The target is an interleukin family protein from Episquamata.

Target sequence: MNSLIAHVLLLLVLKNAHSQFIDCGHFSDNLPLRLRELRTTFNKIKDYFQDRDSELDTMLLKQDLLEDFKSYLGCQSVGEMIHFYLEDVLPKVSTDNPVKQDVDFLGNMLLDLRQLIKRCHRFFICERKNKTVKAVKDTYEKLQDKGIYKAIGEFDIFVDYIEQYLIMKMKN

Starting minibinder sequence: MEIKTKPYYFLVKEGDKIVVARRTRDEVRIYKKVGDKVSRIPVDPSVVNSTDEEIIEILKRYLRQ

Co-folded model of the target and the binder:
Amino acid sequence: MNSLIAHVLLLLVLKNAHSQFIDCGHFSDNLPLRLRELRTTFNKIKDYFQDRDSELDTMLLKQDLLEDFKSYLGCQSVGEMIHFYLEDVLPKVSTDNPVKQDVDFLGNMLLDLRQLIKRCHRFFICERKNKTVKAVKDTYEKLQDKGIYKAIGEFDIFVDYIEQYLIMKMKN
Amino acid sequence: MEIKTKPYYFLVKEGDKIVVARRTRDEVRIYKKVGDKVSRIPVDPSVVNSTDEEIIEILKRYLRQ
């Protein structure tokens, strides 16, 4: 009985580990499509936000954020940046803004990407050691009502940073 | 003259004039600010293939206009 129970428990553990690898494998098959959808949706609103961003001497998403994404602990900073866009940036677009529907669609796609990332435990196992996200948020808040144009205007850079992080994580 | 170069962002600044290029995967966009006025400068699509140094020289030309 104890030997049989131990054998069954070992098999269940191995089955669960195999299932998680399958989920991460399906993630890598879907990643290029998800990133393309984000980029295509952003292209619909790109002119609106980039042409209205007057703070040309301010860069929100700097190279040090990319370096932090690519560190072995970058998964926390990626999650925090997705949260920042979903909670602090995209919701500030007024409900009567002519591009609001496309902004909401972009937010839904970003939320879907976050959920897909969460399903692959490889992307969640990290400890938080990120000071660069605070600097991004501080810069955004200093821009006040101009911040959404800067932050959403740089969304294509954000997608490129996410892609580089995900590619790095899939390489073992 | 202040010059900043990043993979996605190139800036040339002198006085109240700023010229910025944003380079992403398949596009370069250029914006010029003089005082509080910002305008978008049309860009040949082939500029996306330029070196960082070539982009900076393009920005310097627009700064002087």

All structures and binding effects described here were computed, and would need experiments to confirm them.

The first variant changed binder arginine 29 to glutamate. On strand 4, the arginine formed a salt bridge with target Asp47, hydrogen-bonded to Gln50 and lay against Lys46. The variant showed greatly reduced predicted binding, and could not be placed reliably on the target. Reversing the charge probably turned attraction to Asp47 into repulsion.

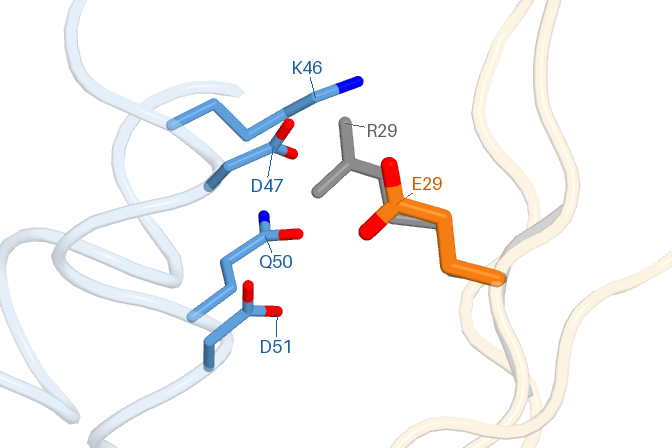
Arginine 29 to glutamate, with the old side chain gray, the new one orange, and target Lys46, Asp47, Gln50 and Asp51 blue. The close-ups each come from a single predicted structure, whose polar contacts are dashed; the text goes by what most predictions agree on, which may be fewer bonds.

Binder proline 7 to glutamate altered a loop residue that grazed target Gln63. For predicted binding, the edit was beneficial, and this variant became the current lead. The glutamate only brushed target Gln63 and Leu66, but the backbone of binder Arg25 gained a hydrogen bond to target Asp160, so the benefit may have been indirect.

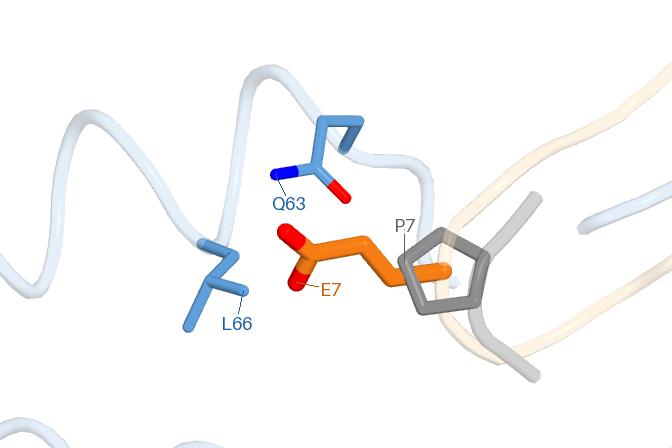
Proline 7 to glutamate, beside target Gln63 and Leu66.

Binder lysine 6 to arginine was paired with glutamate 27 to valine. The lysine rested on target Met59, and the glutamate formed a salt bridge with target Lys46. The variant was expected to bind less tightly than the current lead. The arginine added contacts with target Lys62 and Gln63, but losing the salt bridge and binder Arg25's backbone hydrogen bond may have outweighed them.

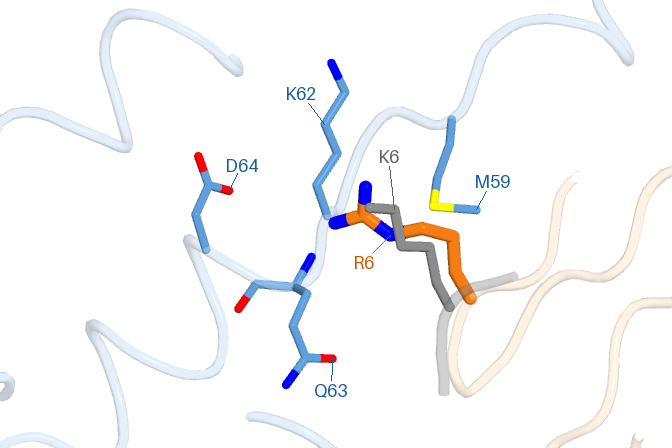
Lysine 6 to arginine, near target Met59, Lys62 and Gln63.

Next came binder tyrosine 9 to isoleucine with arginine 29 to tyrosine. Tyr9, on strand 2, hydrogen-bonded to the backbone of target Leu56 and touched Met59, while the arginine paired with target Asp47. After these edits, modelled affinity fell far below the current lead's, and no dependable binding arrangement emerged. Either set of lost polar contacts could have been responsible.

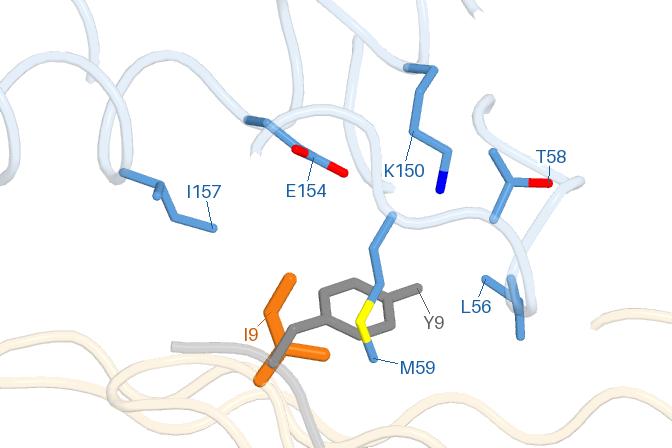
Tyrosine 9 to isoleucine, near target Leu56, Met59 and Ile157.

Binder arginine 22 to tyrosine replaced a strand 3 residue that paired with target Asp53 but sat near the like-charged Lys150. Predicted binding stayed about where it was, and the edit was not kept. The tyrosine hydrogen-bonded to Lys150, plausibly making up for the lost salt bridge.

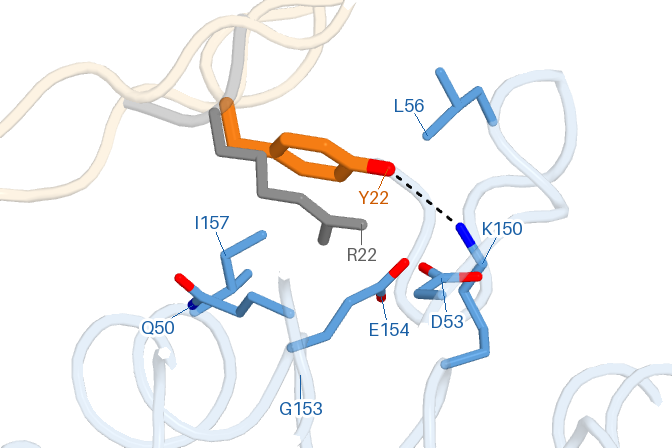
Arginine 22 to tyrosine, near target Asp53, Lys150 and Glu154.

Binder threonine 24 to asparagine changed another strand 3 residue, which lay against target Asp156. This variant showed essentially unchanged computed binding and was set aside. The asparagine hydrogen-bonded to Asp156 while binder Arg25 lost its backbone bond to target Asp160, perhaps an even trade.

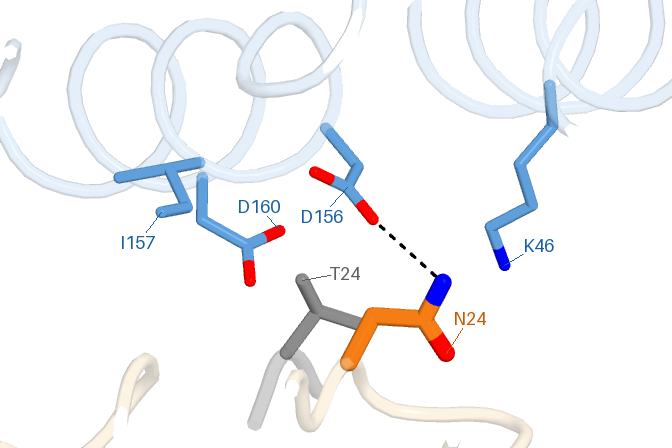
Threonine 24 to asparagine, beside target Asp156, Ile157 and Asp160.

Binder arginine 29 to leucine came with tyrosine 31 to phenylalanine, both on strand 4. The arginine engaged target Lys46, Asp47 and Gln50; the tyrosine lay on target Gln50 and Leu56 and hydrogen-bonded to Asp51. For predicted binding, the pair was very harmful. The phenylalanine still met Gln50 and Leu56, but the leucine scarcely reached Gln50. Losing the links to both aspartates was the likely cost.

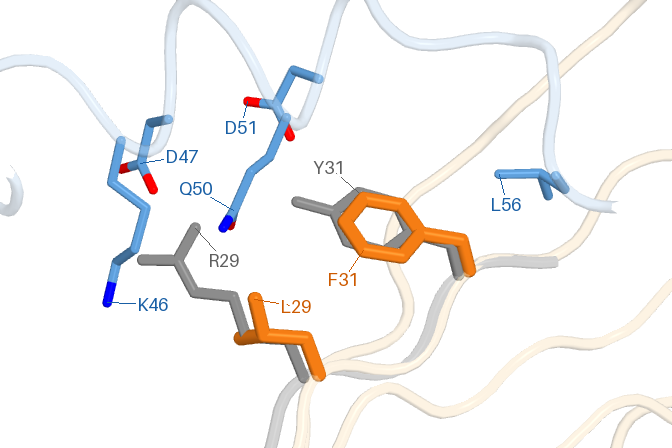
Arginine 29 to leucine and tyrosine 31 to phenylalanine, facing target Asp47, Gln50, Asp51 and Leu56.

Binder lysine 6 to glutamine was combined with glutamate 7 to lysine. The old residues respectively rested on target Met59 and skimmed Gln63 and Leu66. The variant was expected to bind more tightly than the current lead, and replaced it. The glutamine kept the Met59 contact, and the new lysine hydrogen-bonded to target Gln164. That bond may have helped, though neither edit was tested alone. Elsewhere, binder Thr24 eased off target Asp156 and binder Arg25 lost its backbone hydrogen bond.

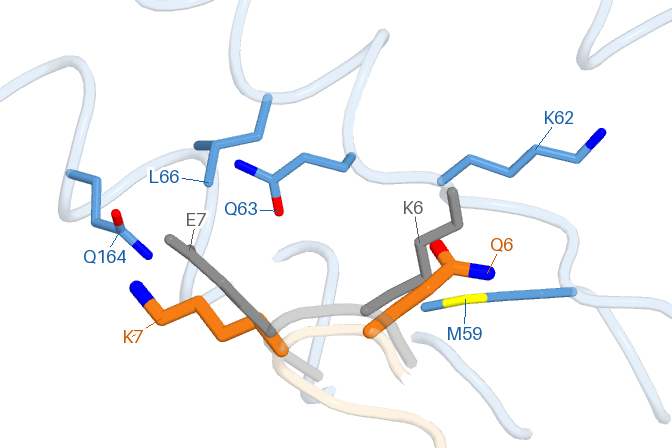
Lysine 6 to glutamine and glutamate 7 to lysine, near target Met59, Gln63 and Gln164.

Binder tyrosine 31 to valine replaced the ring that met target Gln50, Asp51 and Leu56. After this edit, the binder showed a large loss in predicted affinity. Valine reached only Leu56, binder Arg29 shifted its contacts, and binder Ile18 came off target Asp57. The short side chain apparently could not span this patch.

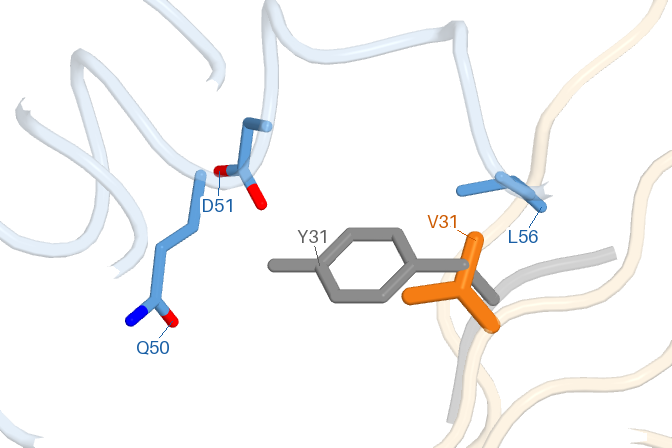
Tyrosine 31 to valine, beside target Gln50, Asp51 and Leu56.

Binder tyrosine 9 to arginine accompanied arginine 29 to threonine. The tyrosine had contacted target Leu56 and Met59, and the arginine target Lys46, Asp47 and Gln50. Computed binding went down. The new arginine preserved the tyrosine's contacts, whereas the threonine merely grazed Gln50, which suggested, without isolating it, a cost at position 29.

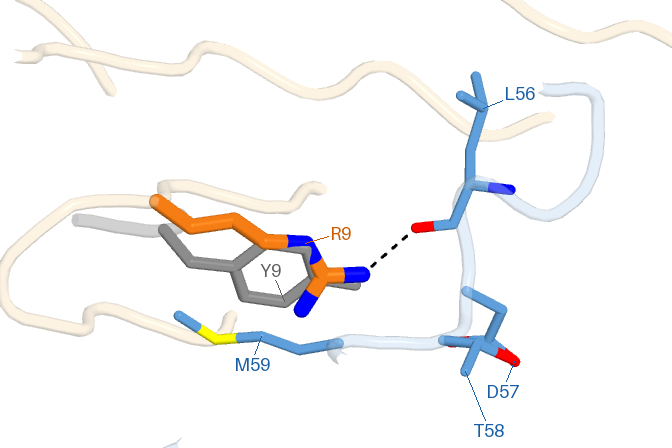
Tyrosine 9 to arginine, along target Leu56 to Met59.

Binder threonine 24 to valine changed a residue by then only in light contact with target Lys46, Asp156 and Asp160. The variant showed improved predicted binding and became the current lead. Valine settled against target Asp156 and Ile157. It has a methyl in place of threonine's hydroxyl, which probably suited the nonpolar isoleucine while needing little extra room.

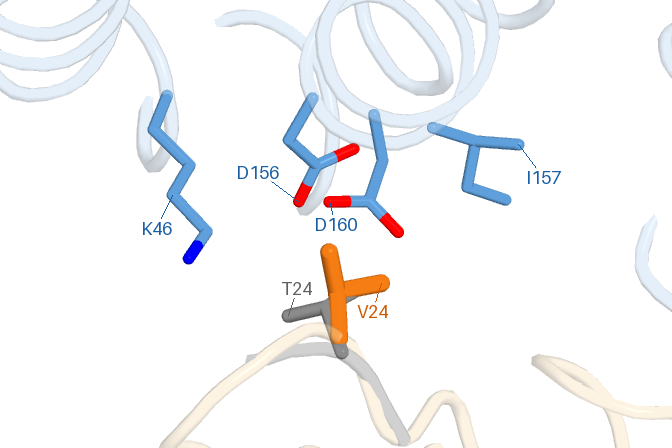
Threonine 24 to valine, near target Lys46, Asp156, Ile157 and Asp160.

Binder tyrosine 8 to isoleucine was tried with valine 24 to leucine. The loop tyrosine lay on target Ile157, Asp160 and Tyr161 and hydrogen-bonded to Asp160 and Gln164; the valine touched target Asp156 and Ile157. For modelled binding, the edits were harmful. The leucine additionally reached Asp160, but the isoleucine met only target Met59 and Ile157. The tyrosine's hydrogen bonds disappeared, as did binder Lys7's bond to target Gln164 and binder Arg25's salt bridge to target Asp160, which together may explain the decline.

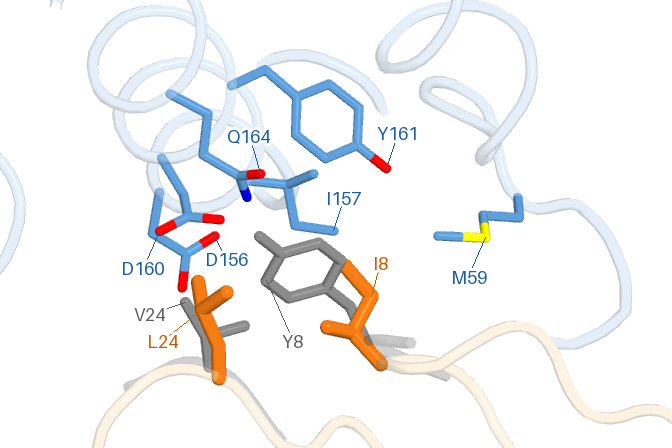
Tyrosine 8 to isoleucine and valine 24 to leucine, near target Ile157, Asp160, Tyr161 and Gln164.

Binder valine 24 to tyrosine put a ring at the contact with target Asp156 and Ile157. The variant was predicted to bind less tightly than the current lead. The tyrosine hydrogen-bonded to target Arg39 and the Asp156 backbone but left Ile157, and binder Lys7 and Tyr8 both lost their bonds to target Gln164. Its bulk may have displaced that binder loop.

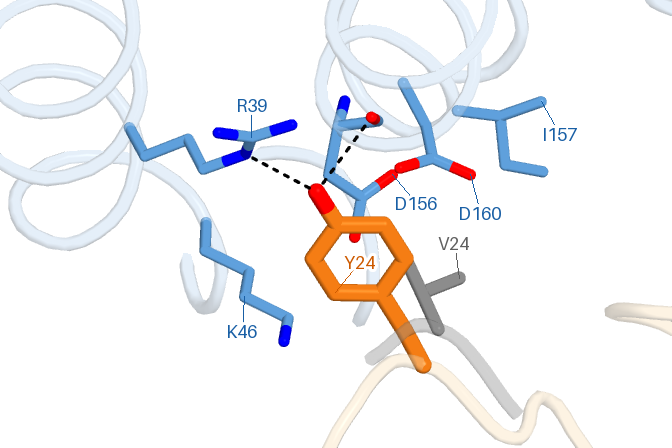
Valine 24 to tyrosine, near target Arg39, Asp156, Ile157 and Asp160.

Binder valine 24 to lysine was joined by tyrosine 31 to proline. The valine sat on target Asp156 and Ile157, and the tyrosine on target Gln50, Asp51 and Leu56. After these edits, computed affinity dropped steeply, and the complex was too uncertain to read contacts from. Proline lacks a backbone amide hydrogen and may have disrupted strand 4, though the lysine could also have contributed.

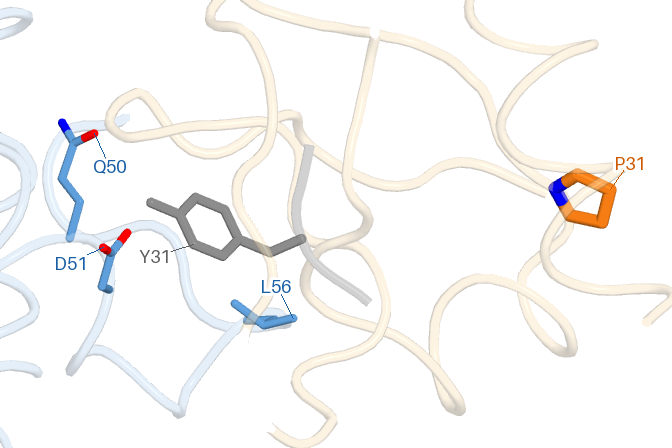
Tyrosine 31 to proline, overlaid on the earlier design's pose beside target Gln50, Asp51 and Leu56.

Binder tyrosine 31 to phenylalanine, now alone, removed the hydroxyl that bonded to target Asp51. Predicted binding held roughly level, and the current lead stood. The ring still covered target Gln50 and Leu56, although binder Arg25 lost its salt bridge to target Asp160. The ring thus seemed to matter more than the hydroxyl, implicating arginine 29 to leucine in the earlier pairing.

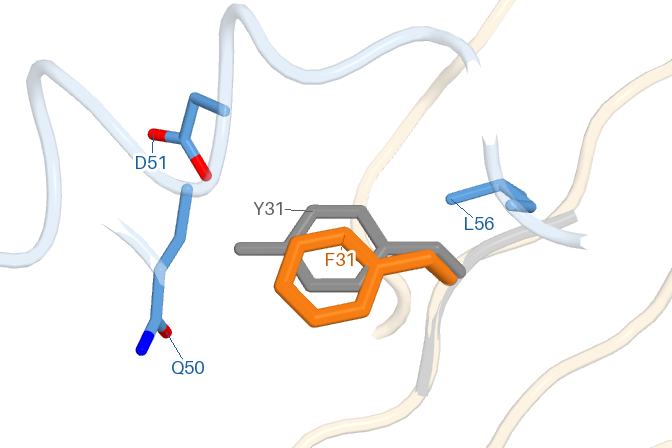
Tyrosine 31 to phenylalanine, beside target Gln50, Asp51 and Leu56.

Binder valine 24 to threonine came with arginine 25 to serine. The valine touched target Asp156 and Ile157, while the loop arginine lay against target Arg39 and formed salt bridges with Asp160 and Glu163. The variant showed sharply reduced predicted binding. The threonine kept only Asp156, and the serine hardly reached Asp160. The lost salt bridges probably compounded the cost of giving up valine.

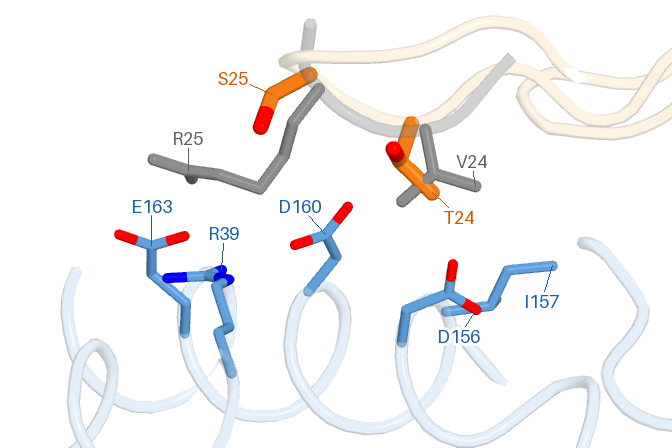
Valine 24 to threonine and arginine 25 to serine, near target Asp156, Ile157, Asp160 and Glu163.

Binder arginine 25 to glutamate was paired with arginine 29 to proline. The former arginine bridged to target Asp160 and Glu163, the latter to target Asp47. For computed binding, the combination was severely harmful. The glutamate paired with target Arg39 instead, the proline just brushed target Gln50, and binder Tyr9 traded its bond to the target's Leu56 backbone for one to Glu154. Abandoning both acidic patches likely outweighed the new contacts.

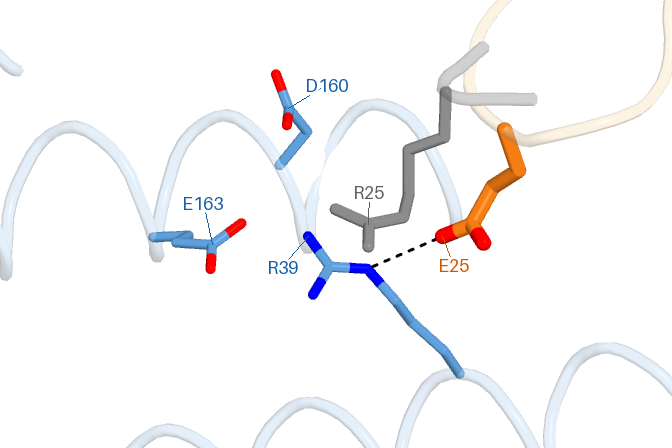
Arginine 25 to glutamate, near target Arg39, Asp160 and Glu163.

The best design overall carried lysine 6 to glutamine, proline 7 to lysine and threonine 24 to valine, and was predicted to bind far better than the start.

Its sequence: MEIKTQKYYFLVKEGDKIVVARRVRDEVRIYKKVGDKVSRIPVDPSVVNSTDEEIIEILKRYLRQ

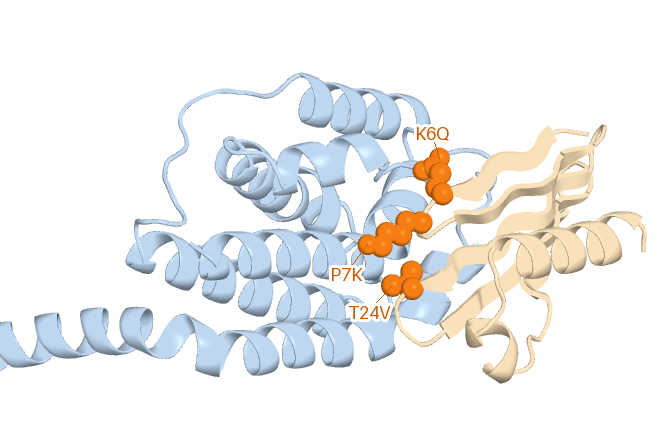
The final complex, with the target pale blue, the binder pale orange and side chains that differ from the start as orange spheres.

The predictions favored a binder that met the target's acidic helical patches with positive charge: Arg29 facing target Asp47 and, on evidence from paired edits only, Arg25 facing target Asp160 and Glu163. They also favored an aromatic ring at binder position 31, over target Gln50 and Leu56, and a compact nonpolar residue at position 24, against target Ile157. Support for binder Gln6, Lys7, Tyr8, Tyr9 and Glu27 was less direct, since it came from combined edits, while position 22 accepted either arginine or tyrosine. The predictions argued against removing or reversing the charges at positions 25 and 29, placing a bulky residue at 24, dropping the ring at 31 and, probably, putting proline in strand 4.